The binder covered a largely helical surface near the N-terminus of an ArsR family transcriptional regulator from Thermoprotei, where a tryptophan and a stretch of aliphatic side chains lay alongside charged residues. The binder was a nanobody (VHH), and all three of its CDR loops reached this surface. Every structure and effect on binding described here was computed, not measured.

Target: MRATWRSLPLHVVILELVEMKGGSLTDRELYESVRAVYDISYTEMLKALMKLELQGKLKVSTAKEGTLIVELLQNK

Starting nanobody: QVQLVESGGGLVQAGGSLRLSCAASRRTRSIIQTAWFRQAPGKEREFVAKIYRIGGTTTYGDSVKGRFTISRDNAEYLVYLQMDSLKPEDTAVYYCAAQVIILDDGILSFKEYWGQGTQVTVSS

Co-folded model of the target and the binder:
């Protein structure tokens, strides 16, 4: 039980990070923050983002030069 | 530094109810989840319930599921534990705990804070 309490799922941390940045964060900023802690690839992070978008928790859009903007949705 | 203060503990008869509160000394958006634990004399600390700040997803320990409800007031950064149908085996010191997410120059880390506990005693 103690280990479960301290182990935070990637999707929970993604939502918190986006909110901490005022509701919006680039994919690059997000990946740099989570990669060291979760030992995940960029593709794995993208899969997590798409799942959260399908659940209505995030919006992912394309900005210039292929940068993705990850935004927190208010109906979460 | 976040200090957590529990309140609402006390003596109650079996079948009764209590509501515990957990207040942070500073209102901070960096608290990612809040949980309640309990420890009875001579036993290891037991997970009771937790709630995520964003989304509000809750999880309960098997021994309290259906009797206890964790909730939060987002505007006040307060977390509650509603304890119903109390049993003598619920007697314990109840601790509030919070995990805080820290993002410093892109470096992610977590810190864990605990309250000092509040005594709940359920008499038969």

Residues are numbered sequentially along each chain, not by an antibody scheme. Each design was compared with the parent sequence, meaning the best one up to that point.

## Design 1: I32V

Ile32 in CDR1 lay against the target's Leu8, Val12, Val13 and Glu16. With valine there, predicted binding was stronger, and the mutation entered the parent sequence. Val32 kept only Leu8 and Glu16, so the contacts did not explain the gain, though a smaller side chain may have eased crowding.

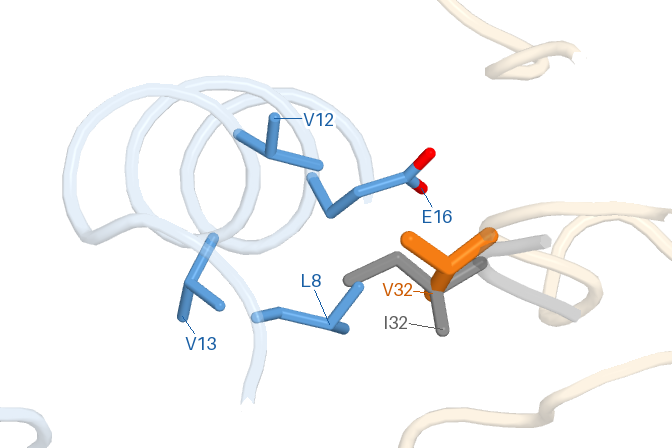
I32V beside target Leu8, Val12, Val13 and Glu16, with the old side chain gray, the new one orange and target residues blue. Throughout, dashed lines are the polar contacts of just the one model drawn; a bond that most other predictions lack is treated as absent in the text.

## Design 2: I54E

In CDR2, Ile54 touched target Leu15, Glu16 and Glu19. The glutamate variant was expected to be a weaker binder and was dropped. Glu54 met target Val12 and Leu15 and formed a salt bridge with Lys57, but left Glu16 and Glu19, probably because like charges repelled.

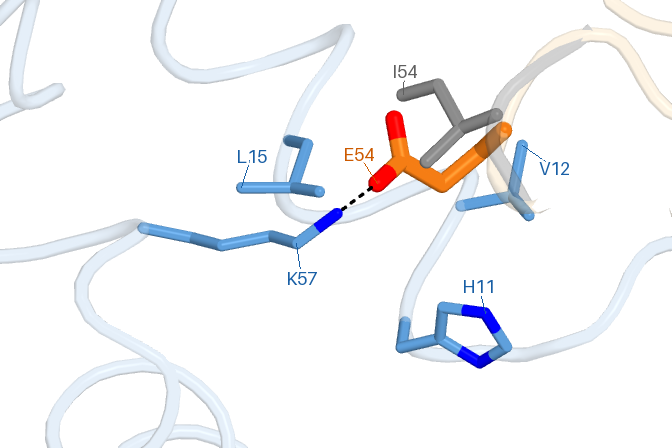
I54E near target Val12, Leu15 and Lys57, with the old binder laid onto the new pose.

## Design 3: L108R

Arginine replaced Leu108, a CDR3 residue resting on target Val37. This was predicted to be severely damaging, and leucine stayed. The variant could not be placed reliably on the target, so its contacts were unknown. A long, charged side chain plausibly did not suit this nonpolar spot.

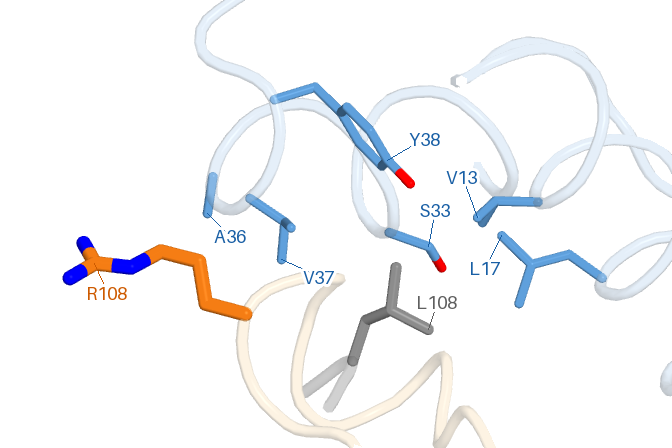
L108R laid onto the earlier design's pose, near target Val13, Leu17, Ser33 and Val37.

## Design 4: F110L

Phe110 in CDR3 covered target Leu8 and Val13. Leucine was predicted to destabilize the complex and was not kept. Leu110 still reached Leu8 but traded Val13 for target Val37, suggesting that the broad phenyl ring filled this hydrophobic patch better than a branched chain.

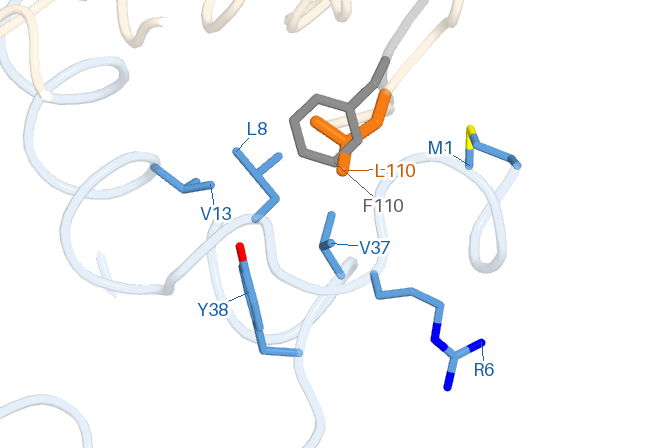
F110L among target Leu8, Val13, Val37 and Tyr38.

## Design 5: I101M

Ile101, also in CDR3, contacted target Glu16, Leu17 and Met20. Methionine was predicted to be advantageous and joined I32V in the parent sequence. Met101 had the same partners, while binder Tyr52 gained target Leu8, binder Leu108 gained Leu17 and binder Phe110 lost Val13. The flexible, unbranched chain may have let the loops settle more comfortably.

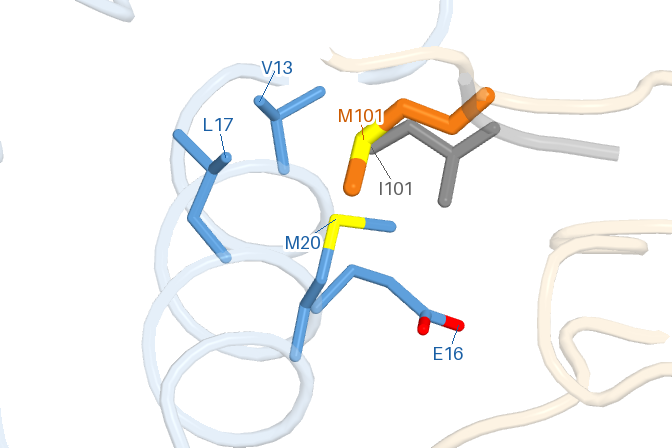
I101M against target Val13, Glu16, Leu17 and Met20.

## Design 6: E112Q

Glu112 in CDR3 leaned on target Trp5 and hydrogen-bonded to it. Glutamine was predicted to be tolerated, with essentially no change, so the parent sequence kept glutamate. Gln112 preserved both interactions. An amide can accept a hydrogen bond too, which may be why the charge seemed dispensable in this background.

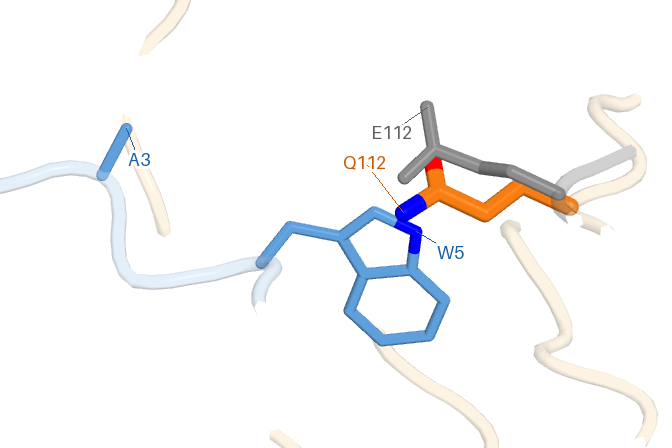
E112Q next to target Ala3 and Trp5.

## Design 7: Y52M

The ring of Tyr52 in CDR2 spanned target Leu8, Pro9 and Val12. Predicted binding was weaker with methionine, and tyrosine remained. Met52 reached only Val12, probably because a narrow chain could not cover the target's loop and adjoining helix as a flat ring did.

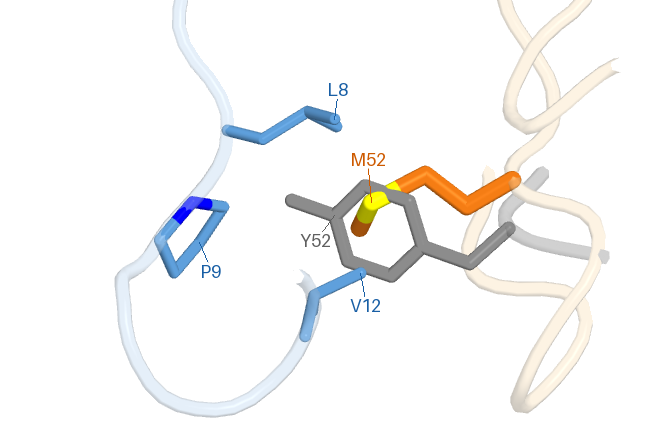
Y52M facing target Leu8, Pro9 and Val12.

## Design 8: Q33P

Gln33 in CDR1 sat against target Trp5 and Leu8. Proline was predicted to be damaging and was discarded. Pro33 touched the same residues, so its contacts offered no clear explanation. Proline restricts the backbone and cannot donate a hydrogen bond, and either property could have mattered.

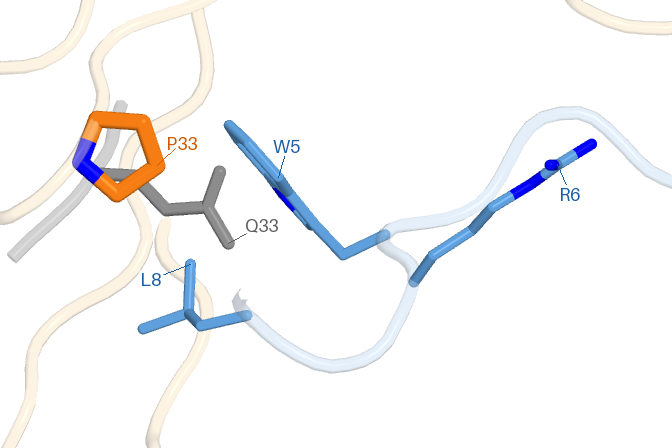
Q33P alongside target Trp5, Arg6 and Leu8.

## Design 9: I54V

Valine shortened Ile54, the CDR2 residue lying across target Leu15, Glu16 and Glu19. The result was expected to be a weaker binder, leaving the parent sequence unchanged. Val54 held Leu15 and Glu16 but fell short of Glu19, which suggested that reach mattered here as well as hydrophobicity.

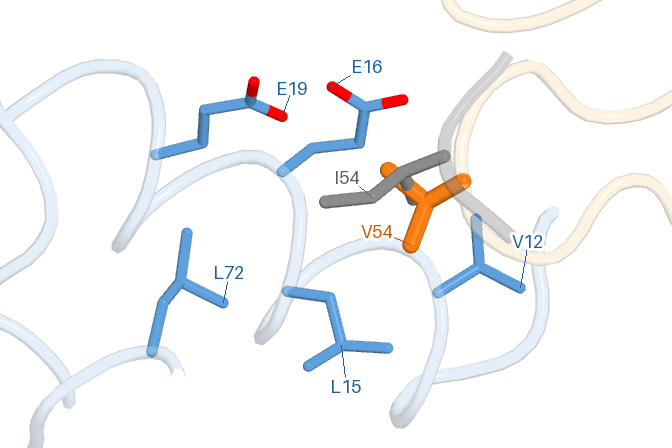
I54V near target Leu15, Glu16 and Glu19.

## Design 10: I54L/G55L/Q99M

In CDR2, Ile54 touched target Leu15, Glu16 and Glu19, while Gly55 had no consistent partner. Gln99 in CDR3 touched target Trp5. Together the mutations were predicted to stabilize the complex, and all three were carried forward.

Leu54 kept isoleucine's partners and added a backbone hydrogen bond to Glu16. Leu55 reached target Leu15 and Lys57, and Met99 lay against target Trp5 and Arg6. Burying more nonpolar surface in both areas probably helped, since even lysine and arginine offer greasy stems, but no single mutation could be credited.

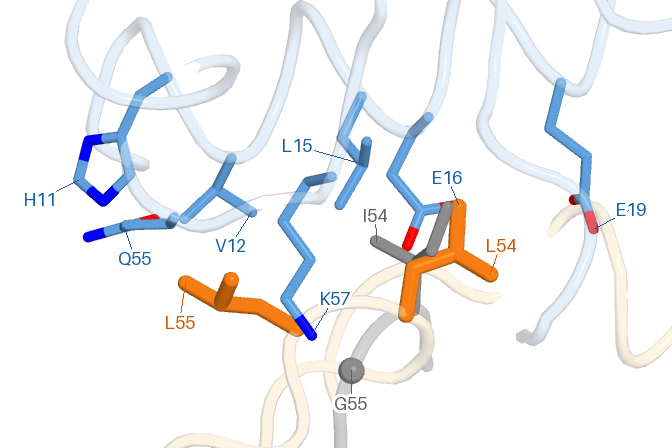
I54L/G55L with target Leu15, Glu16, Glu19 and Lys57.

## Design 11: A97S/L103M/F110Y

Within CDR3, Ala97 touched target Trp5, Leu103 touched Met20, and Phe110 covered Leu8 and Val13. Predicted binding was far weaker after these mutations, and none was retained. Met103 stayed on Met20, but Ser97 and Tyr110 made no lasting contact. Their new hydroxyls may have been costly to bury against nonpolar partners, although neither was tested alone.

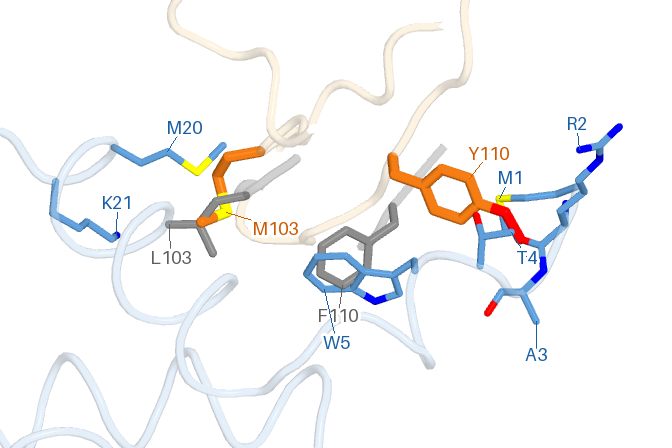
L103M/F110Y with target residues including Met1, Trp5, Met20 and Lys21.

## Design 12: A35I/L54F/L103V

Ala35 in CDR1 bordered target Trp5, Leu54 lay across target Leu15, Glu16 and Glu19, and Leu103 met target Met20. The combination was predicted to destabilize the complex and was set aside. Phe54 added target Leu72 and Val103 kept Met20, but binder Ile35, Gln33 and Ala97 all lost Trp5. One plausible reading is that extra bulk at position 35 pushed the tryptophan out of place.

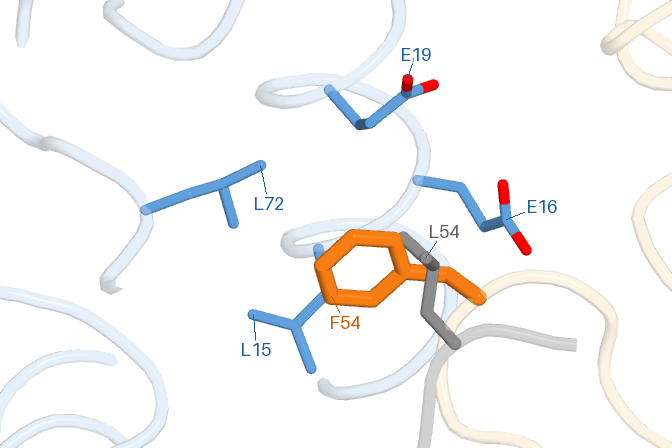
L54F beside target Leu15, Glu16, Glu19 and Leu72.

## Design 13: R53K/L108F/F110I

Arg53 in CDR2 formed salt bridges with target Glu16 and Glu19. In CDR3, Leu108 contacted target Leu17 and Val37, and Phe110 contacted Leu8 and Val13. This variant was expected to be a much weaker binder and went no further. Lys53 kept the salt bridges, while Phe108 picked up the Val13 contact that Ile110 lost. Relocating the ring may have spoiled the fit, but the contacts hardly accounted for so large a drop.

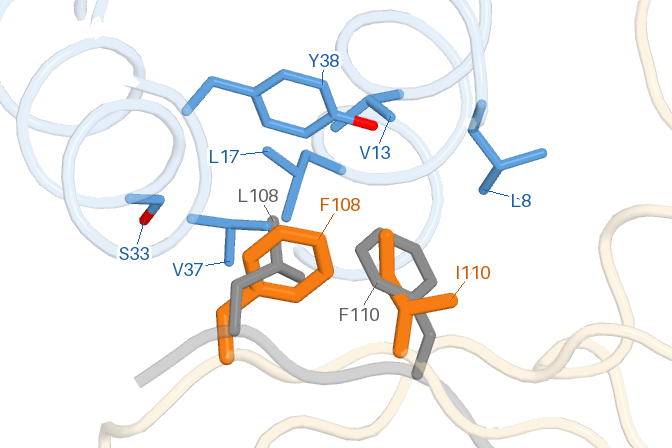
L108F/F110I over target Leu8, Val13, Leu17 and Val37.

## Design 14: R53G/L103T/F110L

Binder Arg53 paired with target Glu16 and Glu19, Leu103 rested on Met20, and Phe110 on Leu8 and Val13. Replacing all three was predicted to be highly damaging, so the parent sequence stood. Gly53 only grazed Glu16, Thr103 brushed target Met20 and Lys21, and Leu110 kept just Leu8. F110L had already been unfavorable alone, and losing the salt bridges likely added to the cost.

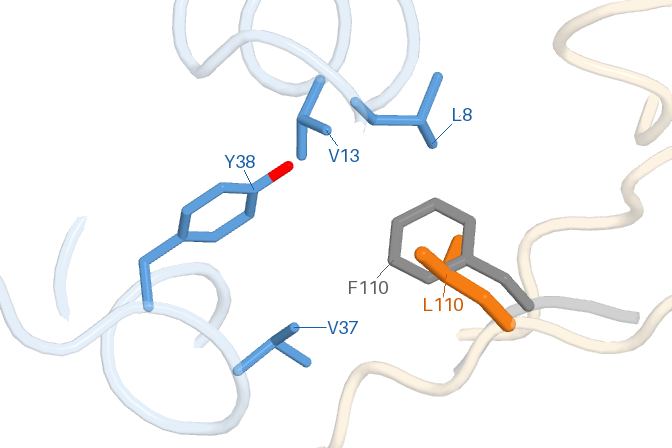
F110L with target Leu8, Val13, Val37 and Tyr38.

## Design 15: L55I/L103P/L108N

Three binder leucines changed: Leu55 on target Leu15 and Lys57, Leu103 on Met20, and Leu108 on Leu17 and Val37. Predicted binding was weaker, and the leucines were kept. Ile55 lost Lys57, Pro103 still met Met20, and Asn108 only skimmed the surface. As with arginine earlier, a polar residue at 108 seemed a poor match, though the other mutations may have contributed.

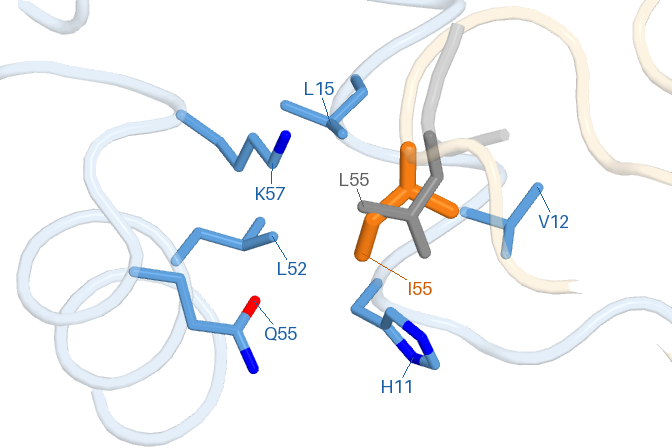
L55I near target His11, Val12, Leu15 and Lys57.

## Design 16: Y52N/L55F/E112N

Binder Tyr52 covered target Leu8, Pro9 and Val12, and Leu55 touched Leu15 and Lys57. In this parent sequence, Glu112 contacted target Trp5 and formed a salt bridge with Arg6. The mutations were predicted to destabilize the complex greatly and were not adopted. Asn52 scarcely reached Val12, Phe55 lay on target His11, Val12 and Leu15, and Asn112 lost Arg6. Removing the tyrosine ring probably hurt, as in Y52M, and the broken salt bridge may have compounded it.

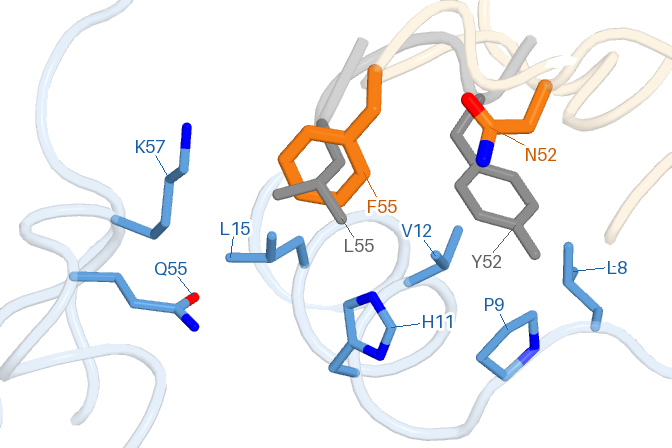
Y52N/L55F among target Leu8, Pro9, His11, Val12 and Leu15.

## Design 17: L54N

Leu54 in CDR2 contacted target Leu15, Glu16 and Glu19, with a backbone hydrogen bond to Glu16. Asparagine gave weaker predicted binding and was not kept. Asn54 retained Leu15 and hydrogen-bonded to the backbone of target Val12, but left both glutamates, while binder Met101 and Leu103 lost target Met20. The new polar bond apparently did not repay the lost packing.

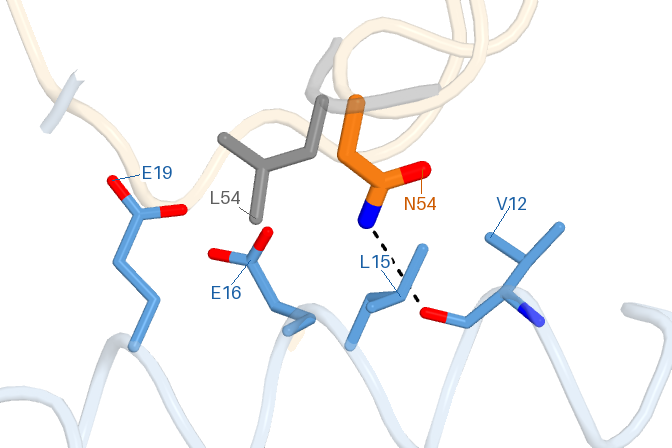
L54N against target Val12, Leu15, Glu16 and Glu19.

## What the target favored

The best sequence overall was design 10, carrying I32V/I54L/G55L/Q99M/I101M. It was expected to be a much stronger binder than the starting nanobody, and its interface was modelled with moderate confidence.

Final nanobody: QVQLVESGGGLVQAGGSLRLSCAASRRTRSIVQTAWFRQAPGKEREFVAKIYRLLGTTTYGDSVKGRFTISRDNAEYLVYLQMDSLKPEDTAVYYCAAMVMILDDGILSFKEYWGQGTQVTVSS

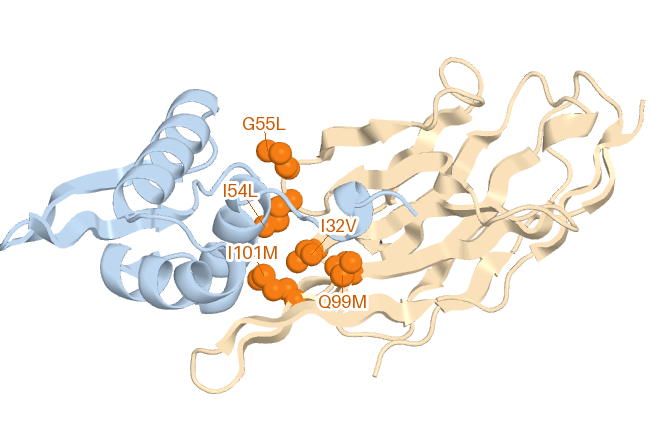
The whole final complex, with the target pale blue, the binder pale orange and side chains that differ from the start as orange spheres.

The predictions favored a snug, mostly nonpolar enclosure for target Trp5, built from binder Gln33, Ala35, framework Phe37, Ala97, Met99 and Glu112. Glutamine was tolerated at 112 in an earlier parent sequence, whereas proline at 33 was disfavored. Bulk at 35 and a hydroxyl at 97 looked risky, though both were seen only in combinations.

Along the target's Leu8 to Glu19 stretch, the predictions favored an aromatic ring at binder position 52, a compact valine at 32, and leucines at 54 and 55. A positive charge at 53 complemented target Glu16 and Glu19. Shorter, polar or acidic side chains at 54 all weakened predicted binding, even when they formed a new hydrogen bond or salt bridge.

In CDR3, the preferred cover for target Leu8, Val13, Leu17, Met20 and Val37 was hydrophobic: flexible methionine at 101, leucines at 103 and 108, and phenylalanine at 110. The predictions argued most clearly against putting arginine at 108, giving up the rings at 52 or 110, and trading nonpolar packing for an isolated polar contact.